Designing a minibinder for a bacterial SRPBCC domain-containing protein

The site on this bacterial SRPBCC domain-containing protein mixes aromatic and aliphatic side chains with amides and charged groups. A binder has to cover the oily surfaces without stranding polar groups away from water or a hydrogen-bonding partner.

Target sequence: MTERSFTTTNVVDQTPMEVFDAVNNVRGWWSTDIDGPTDVAGAEFSYHYQDIHRHRFKIVEFVPGETVEWLCVEGYFNFTADPQERTDTRIRFDISPEGEGTRLRFTHVGLTRHHECYDVCANAWGGYVGSSLKTLIATGSGDRNNEVRNAEALQQRH

Starting binder, 64 residues with three helices: RSFDDLSPEERAEFERRIRESFREFIRVAEEYREQGGDGEDDFQDVFDRFPDTFFSVKDLLRLF

Computed backbone of the complex, before any changes:
Amino acid sequence: MTERSFTTTNVVDQTPMEVFDAVNNVRGWWSTDIDGPTDVAGAEFSYHYQDIHRHRFKIVEFVPGETVEWLCVEGYFNFTADPQERTDTRIRFDISPEGEGTRLRFTHVGLTRHHECYDVCANAWGGYVGSSLKTLIATGSGDRNNEVRNAEALQQRH
Amino acid sequence: RSFDDLSPEERAEFERRIRESFREFIRVAEEYREQGGDGEDDFQDVFDRFPDTFFSVKDLLRLF
Repeated sequence: MTERSFTTTNVVDQTPMEVFDAVNNVRGWWSTDIDGPTDVAGAEFSYHYQDIHRHRFKIVEFVPGETVEWLCVEGYFNFTADPQERTDTRIRFDISPEGEGTRLRFTHVGLTRHHECYDVCANAWGGYVGSSLKTLIATGSGDRNNEVRNAEALQQRH
Repeated sequence: RSFDDLSPEERAEFERRIRESFREFIRVAEEYREQGGDGEDDFQDVFDRFPDTFFSVKDLLRLF
């Protein structure tokens, strides 16, 4: 039985190249704690938080103004029965003109409702891509995480 | 007080609570689907029906 990959779409006023540049400014919309180049074809970059999760990606498609695709070379979660279930999935951005603006489609290729982590990932991507990245494109500032802010927020909840 | 100021024991406790919170998020989402949810409803409405994690949903997902 075939299941659909998680996807979400933004439409923005900026040009395809402005969207492309914002997507590759991953520290601007996802996390400042990312290590490695995020804007070089073939490069690998990674992000982790404690022993909760690790993401390591390789940029496998990089077509200015049109396409970015990351291969998930490691996708680790300590909270799923199969901690590696995201490994070998892909993150794909498709950019195209739409009217006077630009359509940005995000797809986590291979992430389906059969994955234990589906709802965590879908809701997290919804926030980062659907809100933070969209705001980065529109204003030049996203709402990314960082380790210091996260630690302070967690302690205040205590 | 920054995360770097925590003892190893304090960090382990936060890590355990984070893991438990993500597992609870998964459980709530599964129950929503079992009750006939189709993903069109605001997920916040579902989470509000199964409250009382250590974190707000927003703070938890920002750790992603």

All structures and binding changes here are computed predictions, not observations. Each design mutates the working design, meaning the best binder so far, and is compared with it.

1. Isoleucine 18 to phenylalanine, glutamate 40 to threonine and leucine 63 to serine: keep or toss? Toss; predicted binding worsens. Phe18 adds target Tyr49 to its contact with target Ile52, and position 40 has no steady partner either way. Ser63 keeps its backbone hydrogen bonds but loses leucine's contact with target Asn150 and Leu154, a plausible cost.

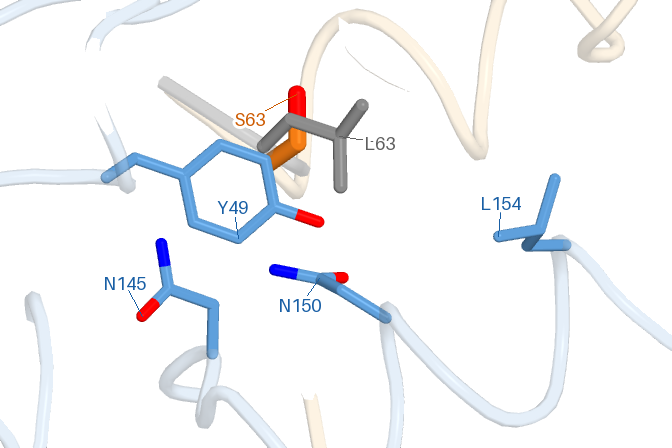
Leucine 63 (gray) to serine (orange), with target Tyr49, Asn150 and Leu154 in blue. Here and below, any dashes link polar atoms that lie close in one sampled model; a bond that most other predictions lack is treated as absent in the text.

2. Could aspartate 38 to glutamate with aspartate 59 to asparagine boost affinity? Yes, predicted binding improves. Loop position 38 still has no steady partner. In helix 3, Asp59 only grazes target Arg157, whereas neutral Asn59 rests against target Ala153. The binder's Glu40 and Gln44 also engage target Asn123. Neither mutation earns sole credit, and both enter the working design.

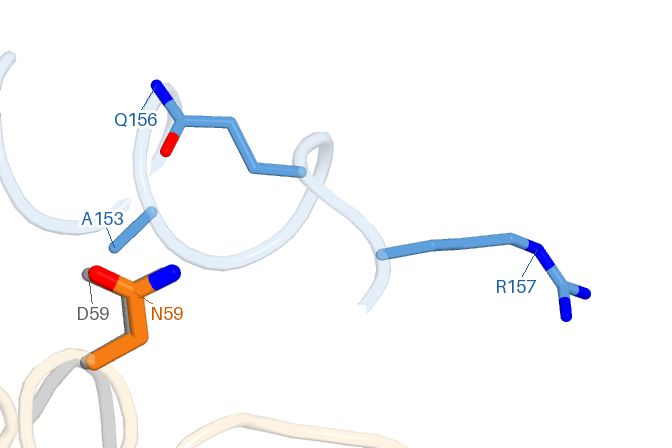
Aspartate 59 to asparagine, with target Ala153, Gln156 and Arg157.

3. Arginine 1 to glutamine with isoleucine 18 to phenylalanine leaves binding about equal: true or false? False; predicted binding is far worse. Position 1 stays marginal, while Phe18 again reaches target Tyr49. The binder's Arg19 and Gln44 lose hydrogen bonds to target Asn78 and Asn123, so the bulkier ring may disturb the fit.

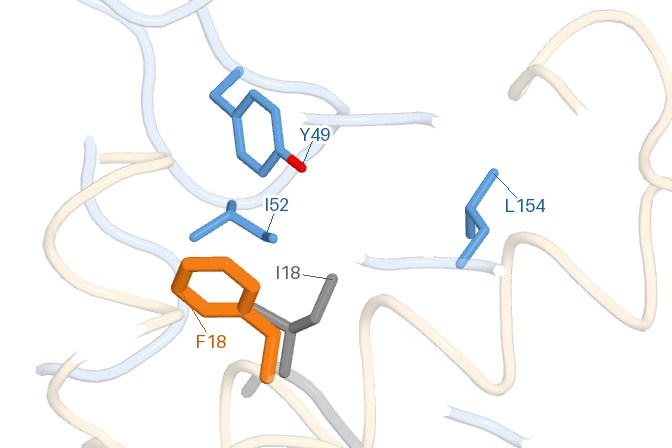
Isoleucine 18 to phenylalanine, with target Tyr49, Ile52 and Leu154.

4. Is phenylalanine 3 to tyrosine with leucine 61 to valine a neutral change? No, it is predicted to be detrimental. The more polar Tyr3 keeps target Gln50 but loses target Tyr49 and Leu154. Val61 retains leucine's partners, target Asn123 and Ala124, although the binder's nearby Phe64 loses target His55 and Tyr128.

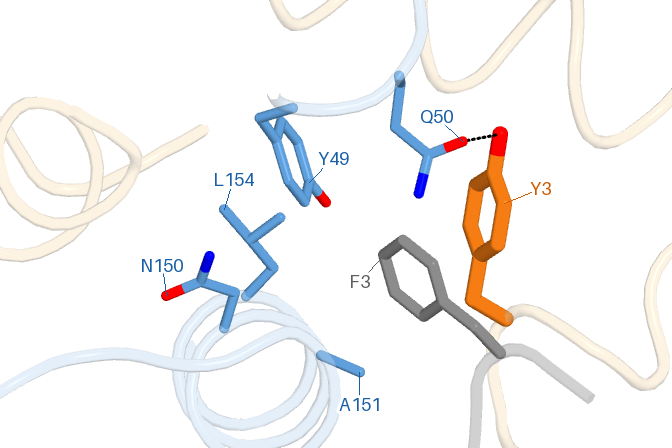
Phenylalanine 3 to tyrosine, with target Tyr49, Gln50 and Leu154.

5. Isoleucine 26 to leucine and arginine 33 to lysine: keep or toss? Toss; modelled binding worsens. On helix 1, Leu26 still meets target Phe79, Glu116 and Val120, and Lys33 preserves the salt bridge to target Asp119. The contacts do not explain the loss.

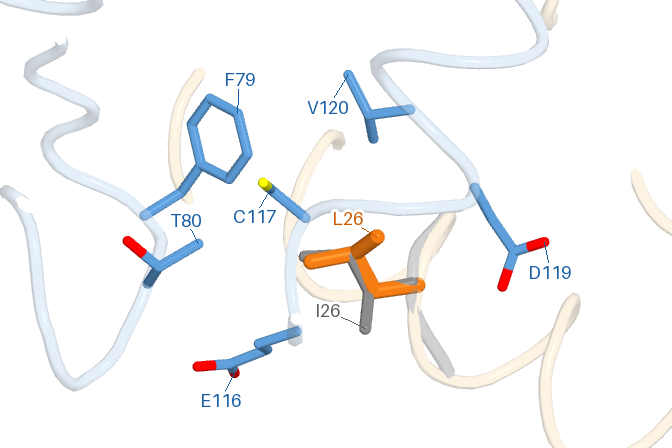
Isoleucine 26 to leucine, with target Phe79, Glu116 and Val120.

6. Could phenylalanine 3 to isoleucine, phenylalanine 25 to leucine and arginine 62 to glutamine strengthen binding? No, they are expected to reduce it. Ile3 trades the ring's partners for target Ala151, and Leu25 keeps target Val120 but loses target Asp119 and Asn123. Gln62 replaces a like-charge approach to target Arg149 with hydrogen bonds to that residue's backbone and to target Asn150. The lost aromatic surface may outweigh this relief.

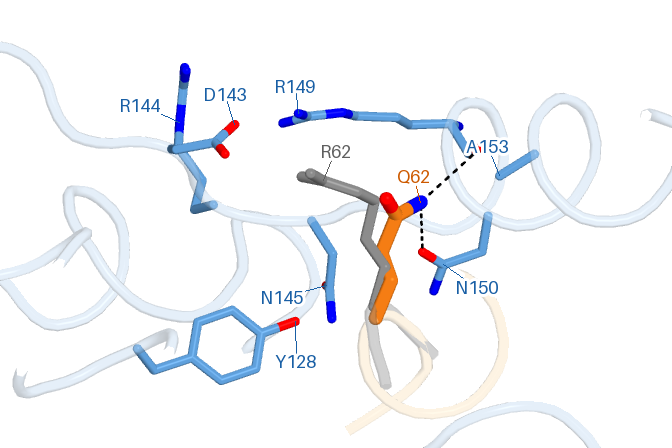
Arginine 62 to glutamine, with target Tyr128, Asn145, Arg149 and Asn150.

7. Phenylalanine 22 to tryptophan with leucine 63 to valine leaves binding level: true or false? False; predicted binding is far worse. In the working design, Phe22 lies among target Ile52, Phe79 and Val120, and Leu63 meets target Tyr49 and Asn150. The variant cannot be placed reliably, so crowding by tryptophan or poor reach by valine remains a guess.

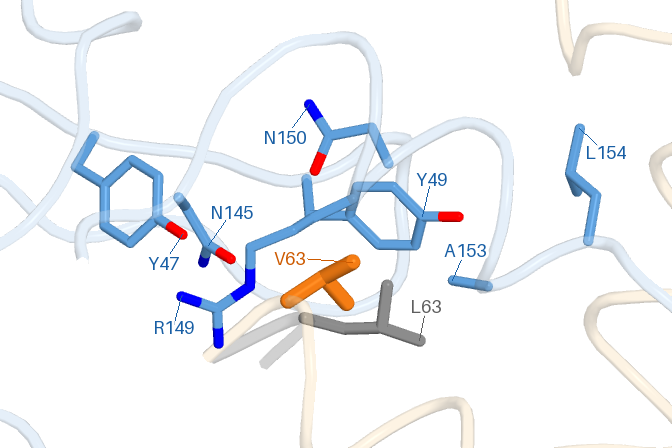
Leucine 63 to valine, with target Tyr47, Tyr49 and Asn150.

8. Is phenylalanine 22 to methionine with leucine 61 to asparagine neutral for binding? No, the predicted loss is large. Flexible Met22 keeps target Phe79 and Val120 but misses target Ile52, while polar Asn61 loses target Ala124. Both changes plausibly thin the hydrophobic cover.

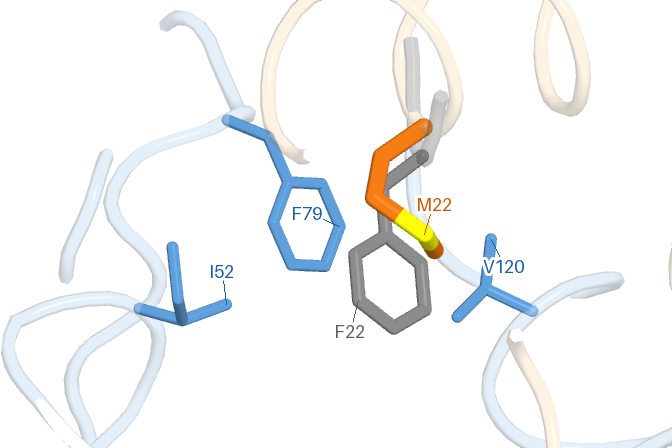
Phenylalanine 22 to methionine, with target Ile52, Phe79 and Val120.

9. Arginine 1 to lysine and phenylalanine 64 to leucine: keep or toss? Either; predicted binding is about the same, and the working design stays. Lys1 settles against target Gln155. The terminal Phe64 fills a pocket that includes target Trp30, Phe77, Ala124, Trp125 and Tyr128. Leu64 touches less of it but lies against target His53, Phe77 and Ala124, suggesting that a smaller hydrophobe can serve.

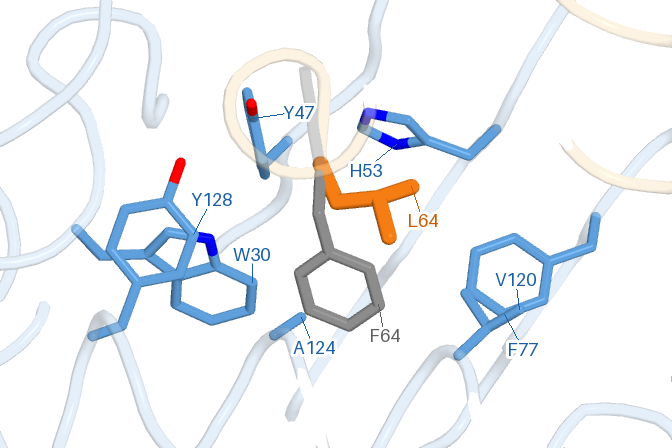
Phenylalanine 64 to leucine, with target Trp30, His53, Phe77 and Ala124.

10. Could arginine 1 to glutamine, glycine 39 to serine and asparagine 59 to glutamine boost affinity? Yes, computed binding improves. Position 1 remains marginal and position 39 has no steady partner. The longer Gln59 hydrogen-bonds to the backbone of target Ala153 and touches target Gln156, while the binder's Leu63 gains a backbone hydrogen bond to target Tyr47. The added reach may help, though it is not tested alone. All three mutations join the working design.

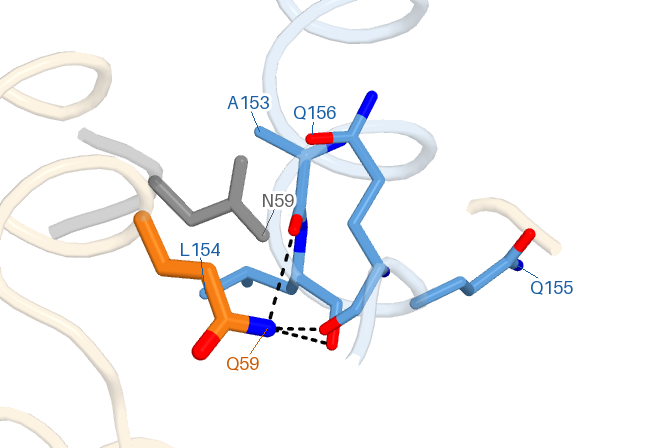
Asparagine 59 to glutamine, with target Ala153 and Gln156.

11. Isoleucine 18 to phenylalanine with leucine 63 to serine matches the working design: true or false? False; modelled binding is far weaker. Phe18 adds target Tyr49, but Ser63 loses target Asn150 and the backbone hydrogen bond to target Tyr47. The binder's Phe64 also changes partners, suggesting that leucine helps seat the tail.

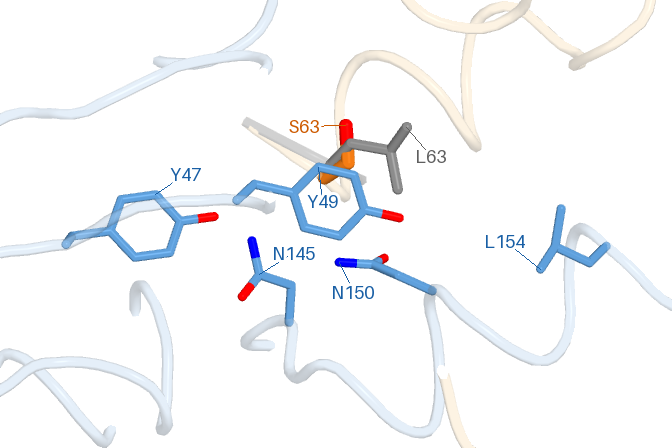
Leucine 63 to serine, with target Tyr47, Tyr49 and Asn150.

12. Is phenylalanine 25 to methionine with glutamine 59 to arginine a neutral change? No, predicted binding suffers. Met25 keeps only target Val120, giving up target Asp119 and Asn123. Arg59 hydrogen-bonds to target Gln156 instead of the target's Ala153 backbone. The whole binder shifts too, which makes the cause hard to assign.

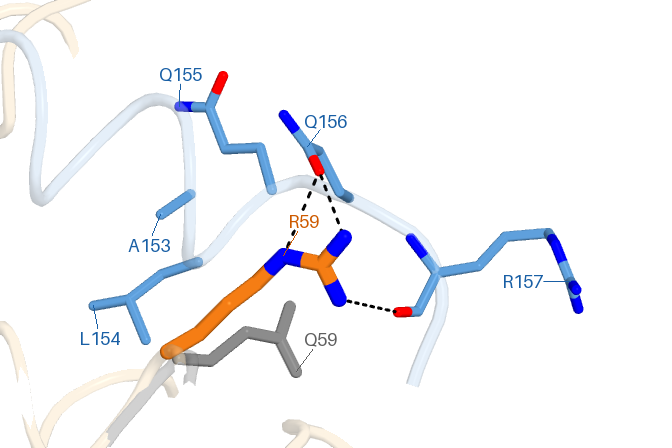
Glutamine 59 to arginine, with target Ala153 and Gln156.

13. Phenylalanine 3 to tyrosine, phenylalanine 14 to glutamate and leucine 61 to valine: keep or toss? Toss; computed binding worsens. Tyr3 gains a hydrogen bond to target Gln50, and Val61 keeps leucine's partners. Glu14, however, only skims target Leu154, where the ring makes steady contact. A carboxylate is probably a poor match for that oily side chain.

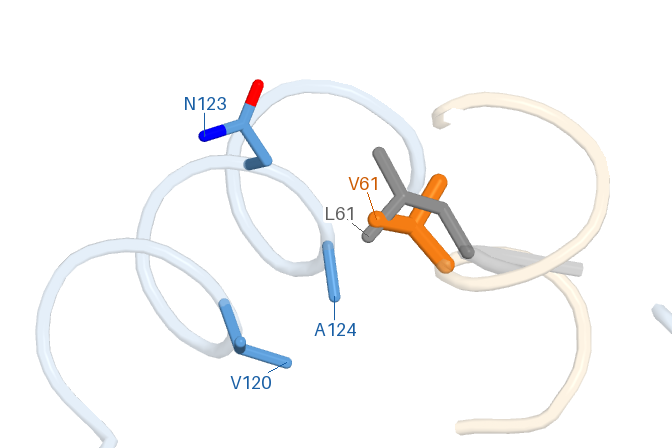
Leucine 61 to valine, with target Val120, Asn123 and Ala124.

14. Could phenylalanine 14 to glutamate with leucine 63 to serine tighten binding? No, it is predicted to weaken it greatly. Here Glu14 keeps target Leu154 and forms a salt bridge with target Arg157. Ser63 keeps leucine's side-chain neighbors but loses the backbone hydrogen bonds to target Tyr47 and His53. The new charge pair apparently cannot compensate.

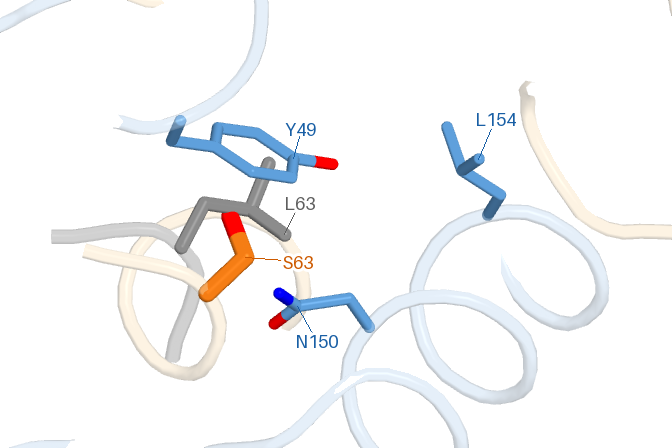
Leucine 63 to serine, with target Tyr49, Asn150 and Leu154.

15. Glutamate 40 to threonine, phenylalanine 54 to proline and leucine 61 to valine leave binding about equal: true or false? False; predicted binding is worse. Thr40 trades target Asn123 for target Ala122, position 54 stays peripheral, and Val61 keeps its neighbors. As in earlier Val61 designs, the binder's Ile26 loses target Val120 and its Phe64 loses some pocket contact, hinting at an indirect cost.

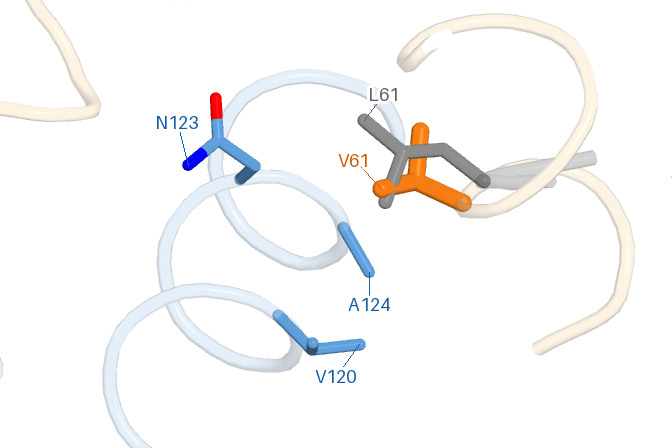
Leucine 61 to valine, with target Val120, Asn123 and Ala124.

16. Are isoleucine 18 to phenylalanine, glutamate 40 to threonine and leucine 63 to serine neutral in the current working design? No, predicted binding falls sharply. Phe18 adds target Tyr49 and Leu154, and Thr40 leaves target Asn123 to hydrogen-bond with target Arg113. Ser63 keeps its backbone bonds but loses target Asn150, and the binder's Phe64 ring leaves target Trp30 and His55. Backbone bonds alone seem insufficient to seat the tail.

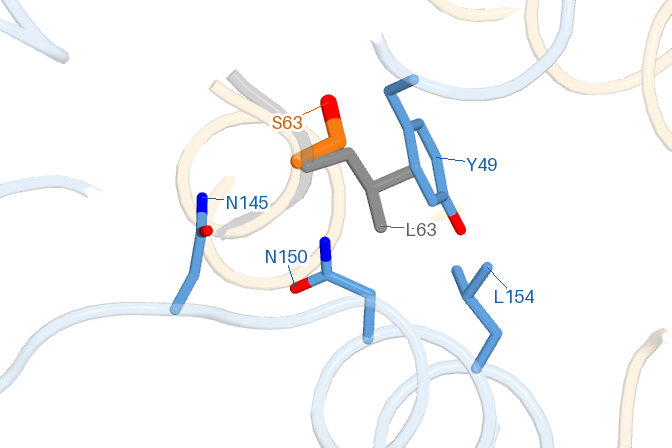
Leucine 63 to serine, with target Tyr49, Asn145 and Asn150.

17. Phenylalanine 14 to glutamate, isoleucine 18 to phenylalanine and leucine 61 to valine: keep or toss? Toss; modelled binding is far worse. Glu14 nearly loses target Leu154, which Phe18 picks up. Val61 keeps its partners, yet the binder's Ile26 and Phe64 side chains again part from target Val120 and Trp30, respectively. Several small misfits may be adding up.

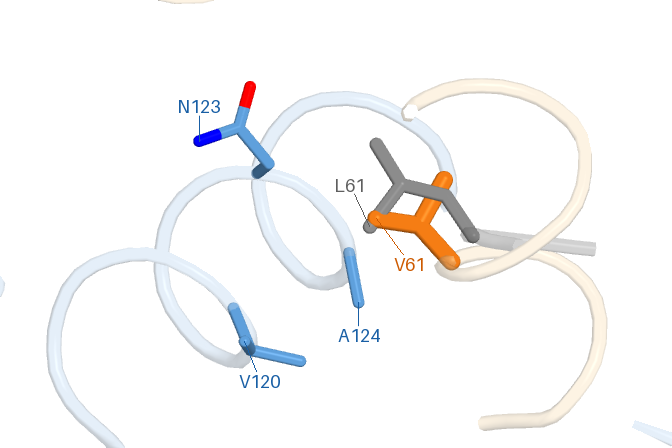
Leucine 61 to valine, with target Val120, Asn123 and Ala124.

The best overall is design 10, predicted to bind better than the start. It carries arginine 1 to glutamine, aspartate 38 to glutamate, glycine 39 to serine and aspartate 59 to glutamine, the last by way of asparagine.

Final sequence: QSFDDLSPEERAEFERRIRESFREFIRVAEEYREQGGESEDDFQDVFDRFPDTFFSVKQLLRLF

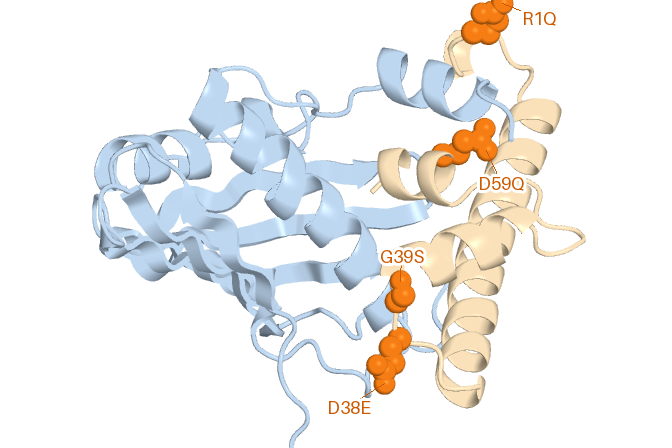
The final complex, with the target pale blue, the binder pale orange and side chains that differ from the start as orange spheres.

The predictions favor a binder that grips this target with its tail and first helix. In the tail, they favor leucines at 61 and 63 and a hydrophobe at 64, where leucine appears able to replace phenylalanine. The backbone of binder residues 62 to 64 supplies hydrogen bonds to target Trp30, Tyr47, His53, Tyr128 and Asn145. Both improved designs have a neutral amide at 59, with glutamine reaching the backbone of target Ala153.

On helix 1, the predictions favor phenylalanines at 14, 22 and 25 and isoleucines at 18 and 26, covering target Leu154, Ile52, Phe79 and Val120. They also favor keeping the binder's Phe3 beside target Gln50, its Arg33 paired with target Asp119, and its Glu40 and Gln44 at target Asn123.

They disfavor serine or valine at 63, valine or asparagine at 61, phenylalanine at 18, glutamate at 14, and the tested replacements for the rings at 3, 22 and 25, even when new contacts appear. Because every design combines mutations, these preferences are inferences about each position, firmest where the pattern repeats.